Client: The site on this copper chaperone, PCu(A)C from Oceanospirillaceae, mixes greasy methionines with polar histidines and charged side chains, mostly along strands. How does a minibinder satisfy them all?

The target sequence is MSRSLRWLGAAILMSSAVTLNAETLVDVGDAYIRMPIPGKDMSAAFMTLHNGSSAEQKLVSASADWAKAIEIHTHIHDHATGTMQMRQIPDLPIPAGETVTLQPGGLHLMLFGLASELPAKPEMKLCFADGHCQQVSADVRDMRL

The starting binder is QTLAERTLELLERIQAPMEDRIDAAYAERREEVGGTLEFPNPDGPYLAFLEFLEAFRRYVARRAQ

Predicted structure:
Amino acid sequence: MSRSLRWLGAAILMSSAVTLNAETLVDVGDAYIRMPIPGKDMSAAFMTLHNGSSAEQKLVSASADWAKAIEIHTHIHDHATGTMQMRQIPDLPIPAGETVTLQPGGLHLMLFGLASELPAKPEMKLCFADGHCQQVSADVRDMRL
Amino acid sequence: QTLAERTLELLERIQAPMEDRIDAAYAERREEVGGTLEFPNPDGPYLAFLEFLEAFRRYVARRAQ
Repeated sequence: MSRSLRWLGAAILMSSAVTLNAETLVDVGDAYIRMPIPGKDMSAAFMTLHNGSSAEQKLVSASADWAKAIEIHTHIHDHATGTMQMRQIPDLPIPAGETVTLQPGGLHLMLFGLASELPAKPEMKLCFADGHCQQVSADVRDMRL
Repeated sequence: QTLAERTLELLERIQAPMEDRIDAAYAERREEVGGTLEFPNPDGPYLAFLEFLEAFRRYVARRAQ
């Protein structure tokens, strides 16, 4: 005949400090800024955005300490009329498992109100519709002939 | 670095000042146009150059795989 166990296990809540890494749900590659023409305070930035996650990601904003404003832009080429339009878009969807490429003549970041001298390794903050933000380092490329 | 890759770098340096002109035109009129600016002369060599360059980028990217 067994007697009832009287052991009350103390539940020790081990507060593991879960350090949430800065989330990098979107893999940013080949990030660069076209070096601005002397005397201009605007330029463009380019990169690849790969969404390795299982859900759509959506870029909604970008910012940097060395720019007053950063806008998401696209070029629209109408081959029937042979026209080209440049338009700001409010966000950039990146489907699950897909890569979206920002490149000259297409999707890009427009940079306005640039500091007179950019940092040697400029950083941008990219923020997404789910509320996470990522820091991105870019090269400065001199594209002058 | 391959010849194709070097060629692409040169083509992008040719593209860059044309894109700078487009960007400057947009920035100059940004407040007026409400976020869309159309560029005249649609059949110019620049549109043909963009189409070629897009195809050439894909070619270079496929070779790098």

Consultant: At the start, its first helix lies across target Arg34, Met42, Met110 and Phe112, while a loop and strand follow target Gly82 to Gln88. Every structure and binding effect here is inferred by computation, not observed. We compare each mutant with the reference, the best design so far.

Client: What do the binder changes E12D and L37I do to binding?

Consultant: They weaken predicted binding. In the reference, Glu12 grazes target Met143, and Leu37 makes a backbone hydrogen bond with target Met86. Isoleucine branches close to the backbone and might disturb that pairing, but the mutant has no reliable pose to check.

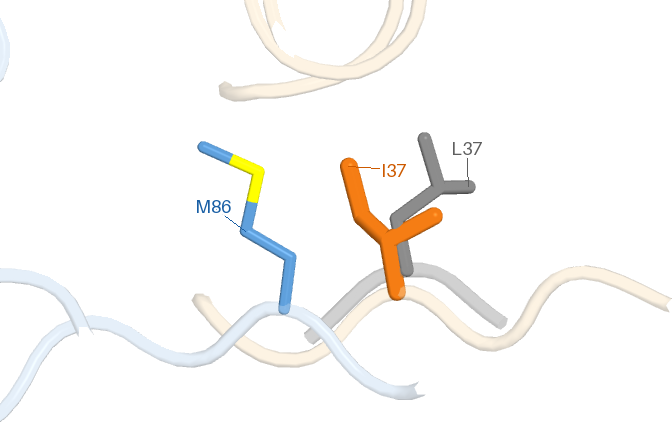
L37I beside target Met86, with the old side chain gray, the new one orange and target residues blue. Dashes in these pictures mark polar contacts in a single prediction; the text follows the consensus of the predictions, so the two can differ.

Client: Do E12A, A16V and E38D disrupt association?

Consultant: Yes, severely, in the prediction. Binder Ala16 rests against target Met143, where valine may be too bulky, and Glu38 lies on target Thr83 and Gln85. With the mutant's placement uncertain, I cannot single out a change.

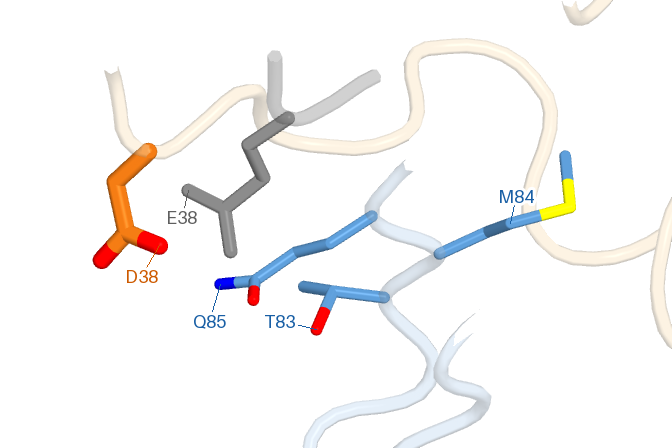
E38D, overlaid on the reference pose, with target Thr83, Met84 and Gln85.

Client: My colleague thinks the D20S, Y46W, E54A mutant binds more poorly than the reference. Is that true?

Consultant: Yes, the prediction agrees. Serine cannot keep binder Asp20's salt bridge with target Arg34, and tryptophan needs more room than Tyr46 takes against target Met84. Glu54 has no lasting contact to lose. These are only possible causes, since no clear pose emerges.

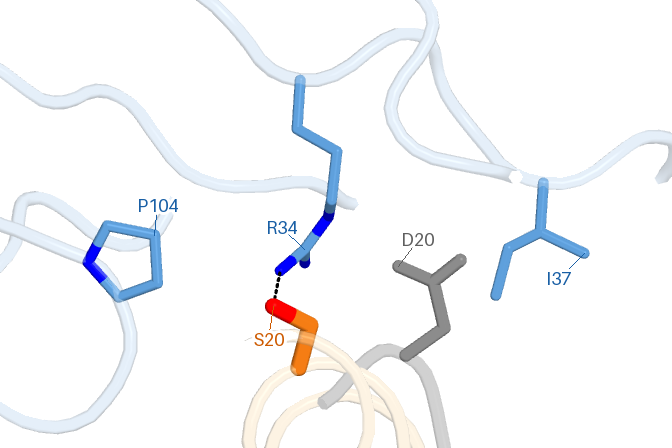
D20S with target Arg34, Ile37 and Pro104.

Client: What is the effect of Q15T with E19Q?

Consultant: Predicted binding falls sharply, and the pose becomes uncertain. Binder Gln15 hydrogen-bonds to the backbone of target Pro104, a reach threonine may lack. Glu19 sits at the fringe of target Arg34, so losing its charge could also matter.

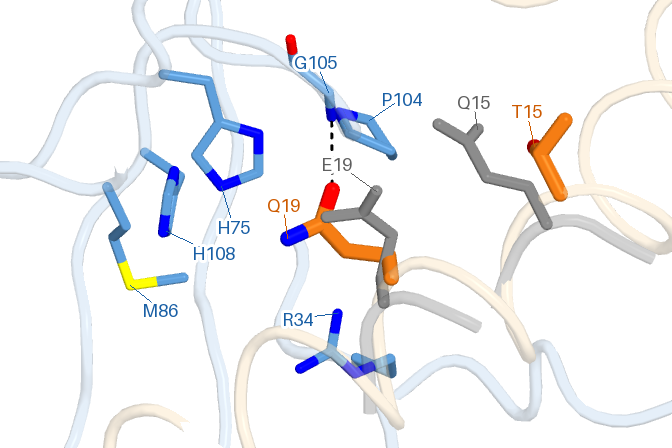
E19Q and Q15T with target Arg34, His75, Pro104 and Gly105.

Client: Do R30Q and P42K interfere with association?

Consultant: Yes, the model shows a large loss and no trustworthy placement. Binder Arg30 forms a salt bridge with target Glu71 and leans on Phe112; glutamine is shorter and neutral. Lysine also replaces the rigid Pro42 that rests on target Gly82.

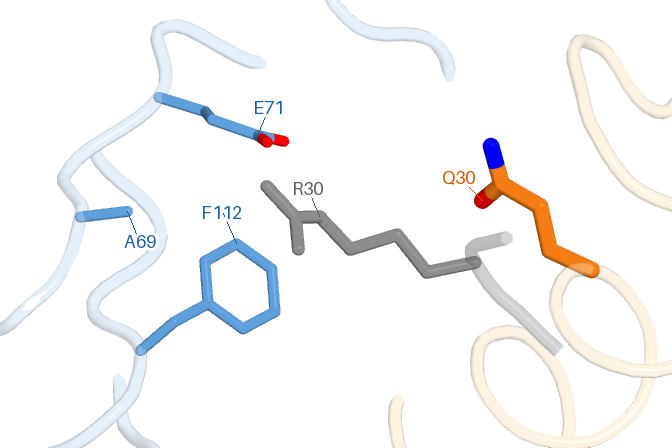
R30Q, overlaid on the reference pose, with target Ala69, Glu71 and Phe112.

Client: Is my colleague right that E19I with T36I binds less well?

Consultant: Yes, it is predicted to be much weaker. Binder Glu19 lies near target Arg34 and His75, and Thr36 against target Gln85. Isoleucines may suit those polar surroundings poorly, though the new contacts are unresolved.

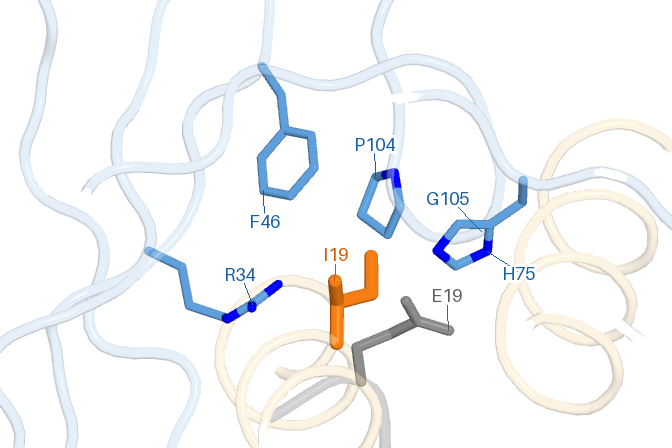
E19I, overlaid on the reference pose, with target Arg34, His75, Pro104 and Gly105.

Client: What happens with G35M, L37I and E54Y?

Consultant: Expected binding drops steeply, without a dependable pose. Binder Gly35 and Leu37 pair through their backbones with target Gln88 and Met86, while Glu54 has no regular partner. Glycine permits bends that methionine resists, so the loop may lose its shape.

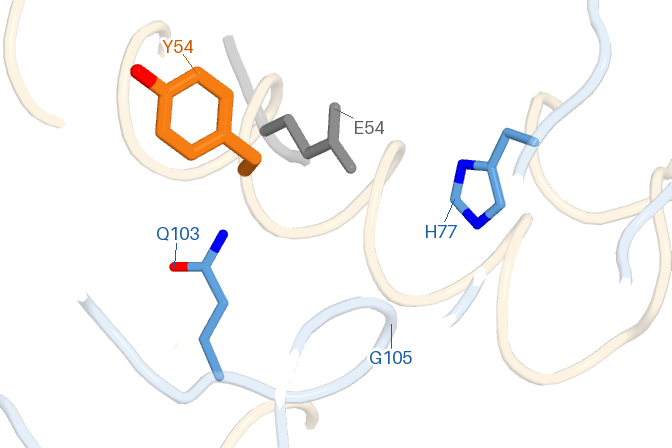
E54Y, overlaid on the reference pose, with target His77, Gln103 and Gly105.

Client: Do L37N and E51D disrupt association?

Consultant: Yes, modelled association suffers. Binder Glu51 hydrogen-bonds to target His79, which the shorter aspartate may miss. Asparagine could in principle keep Leu37's backbone bond to target Met86, but the mutant's position is too uncertain to tell.

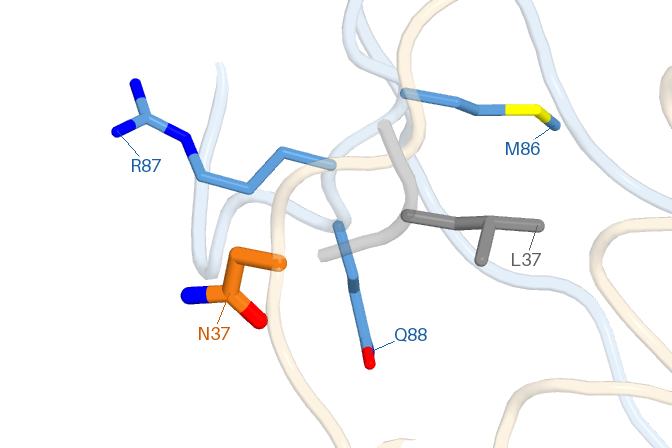
L37N, overlaid on the reference pose, with target Met86, Arg87 and Gln88.

Client: My colleague expects poorer binding from I14L, D20T and I22V. Do you?

Consultant: Yes, that is the prediction. Threonine, like serine earlier, removes the binder charge facing target Arg34. Valine trims Ile22, which meets target Met84, while Ile14 only brushes target Leu145. The lost salt bridge is a plausible cause, but no firm pose confirms it.

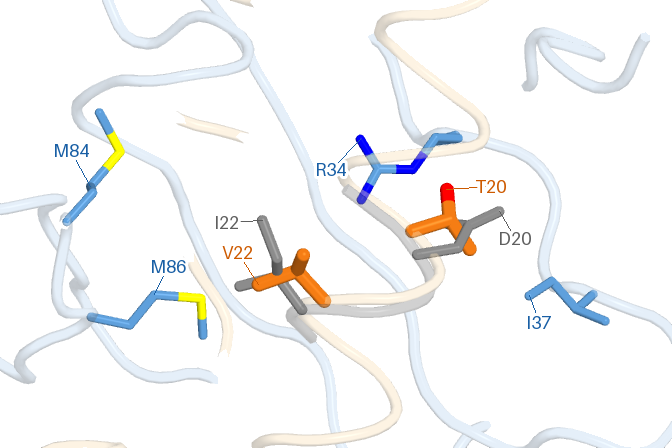
D20T and I22V with target Arg34, Ile37, Met84 and Met86.

Client: What do E38D and N41F do to binding?

Consultant: They greatly strengthen predicted binding, and this mutant becomes the reference. Binder residue 38 leaves target Thr83 and Gln85 for a salt bridge with Arg87. Asn41 has no stable contact, whereas Phe41 lies against target His75, Met84 and Gln85 and bonds to the Met84 backbone.

The strand pairing shifts: binder Phe39 now bonds to target Met86 instead of Met84, Gly35 and Leu37 give up their backbone bonds, and Thr36 hydrogen-bonds to target Gln88. Binder Glu19 also reaches the backbone of target Gly105. E38D appears in an earlier, weaker mutant too, so its value may depend on this new alignment.

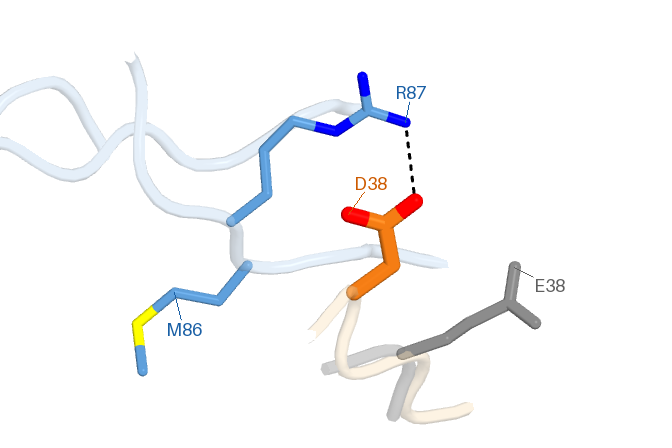
E38D with target Met86 and Arg87, the old binder overlaid on the new pose.

Client: Do A27G, L50F and E54V disturb association?

Consultant: Yes, heavily, according to the model, which finds no convincing pose. Binder Ala27 touches target Phe112; glycine removes that methyl and tends to loosen helices. Phenylalanine may crowd Leu50's place against target Met84 and Gly105. Glu54 merely skims target Gln103.

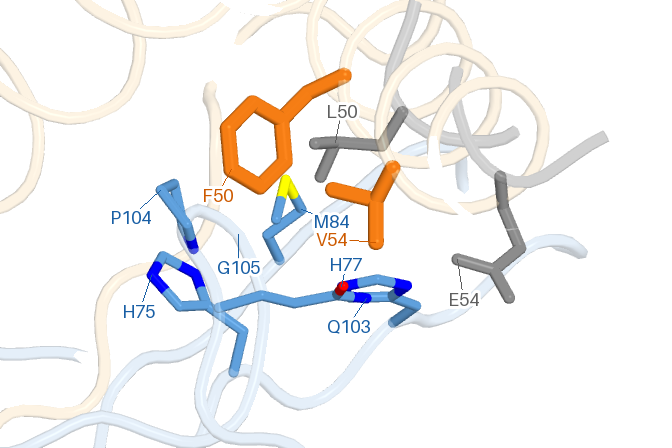
L50F and E54V, overlaid on the reference pose, with target Met84, Gln103 and Gly105.

Client: Is the L37F, F39A, D43N mutant a poorer binder, as my colleague thinks?

Consultant: Yes, far poorer in the prediction. Ala39 loses Phe39's backbone bond to target Met86, Phe37 loses Leu37's faint contacts, and binder Phe41 slips off target His75 and Gln85. Asn43 settles closer to target Met84 than Asp43 does, apparently without compensating. I infer that the ring at 39 helps hold the strand in place.

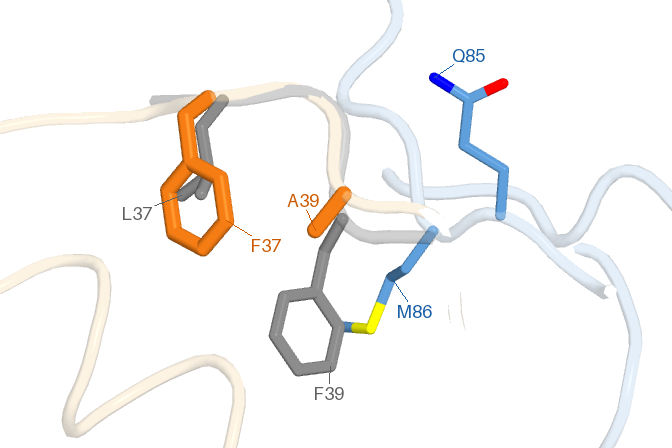
F39A and L37F with target Gln85 and Met86.

Client: What is the effect of D23Y, P40S and L47A?

Consultant: Predicted binding improves, so all three carry forward. Binder Asp23 pairs with target Arg34 but also lies against nonpolar Met42 and Met110. Tyr23 instead meets target Ala44, Met86, His108 and Met110, while binder Glu19 takes up a salt bridge with Arg34. An aromatic ring probably suits that patch better than a charge, though no mutant isolates it.

Ser40, like the proline, hardly meets the target. Ala47 keeps target Met84 but loses Leu47's contacts with His77, His79 and Gly82.

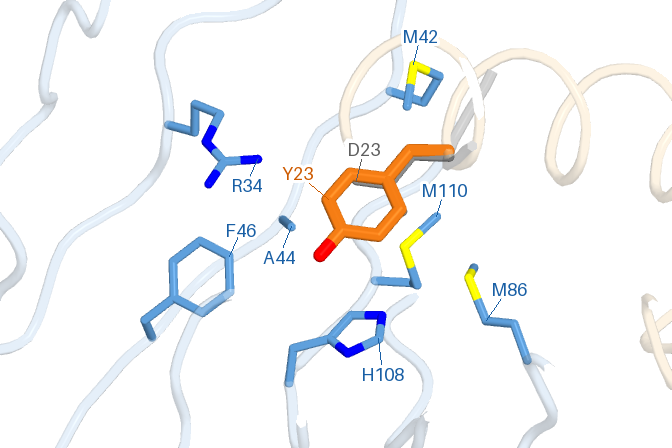
D23Y with target Arg34, Ala44, Met86, His108 and Met110.

Client: Do P17A, L37T and A47L disrupt association?

Consultant: No, they are predicted to promote it, making this the reference. Binder Pro17 has no lasting contact, but Ala17 and nearby Ile14 now rest on target Leu145, perhaps because alanine allows a more regular helix. Leu47 regains target His77, suggesting that its removal is not the source of the previous gain. Residue 37 stays peripheral, and binder Tyr23 adds a hydrogen bond to target His75.

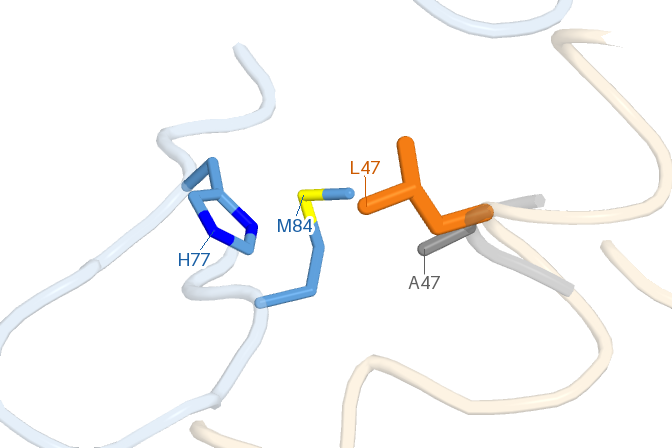
A47L with target His77 and Met84.

Client: My colleague suspects that L10V, R13W and F41I reduce binding. Is that so?

Consultant: Yes, the computed loss is large. Trp13 keeps target Leu145 but lacks Arg13's contact with Met143 and its hydrogen bond to the Arg144 backbone. Val10 loses Leu10's light touch on target Leu145, and binder Ile14 and Ala17 come away too. Ile41 preserves Phe41's contacts with target Met84, so the trouble seems to lie in the helix.

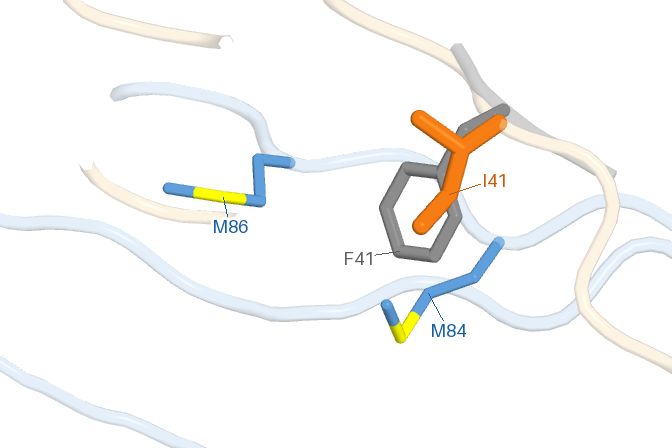
F41I with target Met84 and Met86.

Client: What do A17L, E19V and A27F do?

Consultant: They weaken expected binding greatly and leave the pose in doubt. Valine can make neither binder Glu19's salt bridge with target Arg34 nor its side-chain bond to the Gly105 backbone. Larger residues may also fit badly where Ala17 meets target Leu145 and Ala27 meets target Met42 and Phe112.

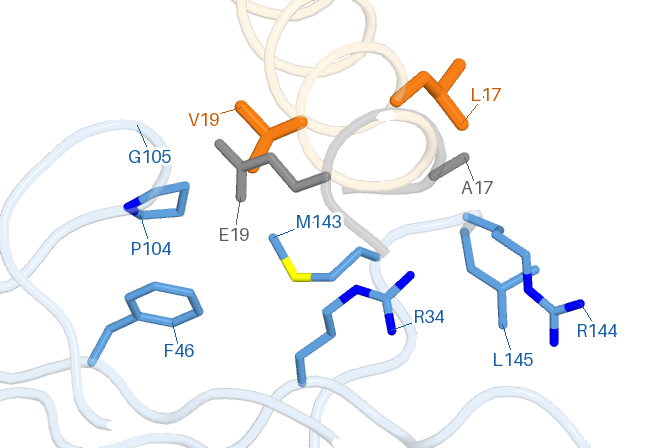
E19V and A17L with target Arg34, Gly105 and Leu145.

Client: Do Q15H, E19P and S40P disrupt association?

Consultant: Yes, markedly, in the model. His15 loses Gln15's hold on target Pro104. Pro19 touches target Arg34 and Pro104 but lacks Glu19's salt bridge and hydrogen bond, and may bend the helix. Binder Arg13 also releases target Met143 and Arg144. Residue 40 remains marginal.

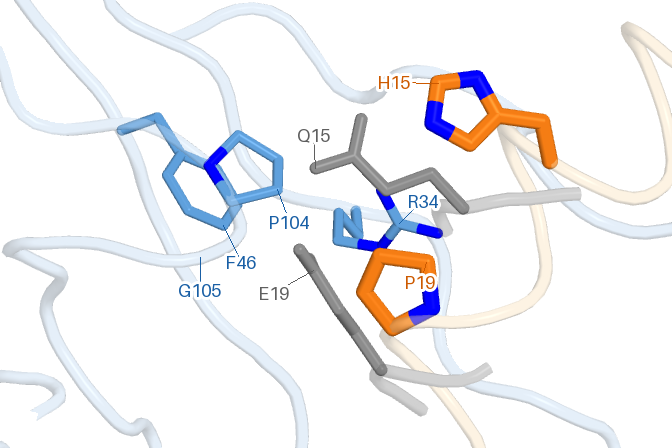
E19P and Q15H with target Arg34, Pro104 and Gly105.

Client: Which design is best overall?

Consultant: The one carrying P17A, D23Y, L37T, E38D, P40S and N41F. It has a confidently modelled interface and is predicted to bind far better than the start.

Its sequence is QTLAERTLELLERIQAAMEDRIYAAYAERREEVGGTTDFSFPDGPYLAFLEFLEAFRRYVARRAQ

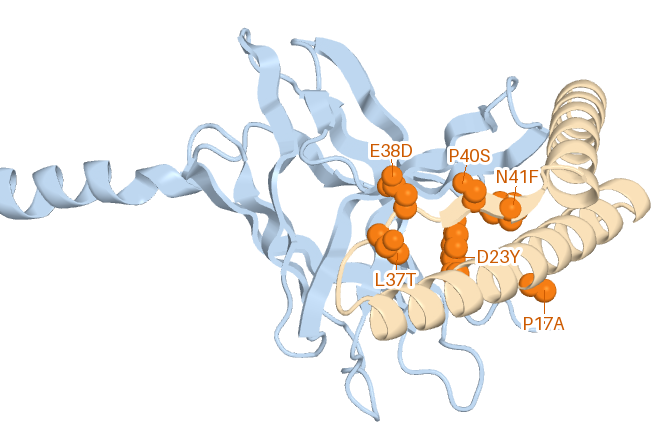
The final complex, with the target pale blue, the binder pale orange and side chains that differ from the start as orange spheres.

Client: So what does this target want from a binder?

Consultant: The predictions favor a strand whose backbone pairs with target Met86 and Met84, with hydrophobic side chains such as binder Phe39 and Phe41, and Leu47 alongside. On the helix, they favor Tyr23 among the target's methionines and histidines, and small alanines at 16, 17 and 27.

Around that core, they favor matched charges: binder Glu19 and Asp20 for target Arg34, Asp38 for target Arg87, and Arg30 for target Glu71. Long polar side chains, binder Arg13 and Gln15, reach the target backbone at Arg144 and Pro104.

They argue against removing the charges at binder positions 19, 20 or 30, shortening the side chains at 15 or 39, enlarging those alanines, or putting glycine or proline into the contacting helix. Because every mutant combines changes, each preference for an individual residue remains an inference.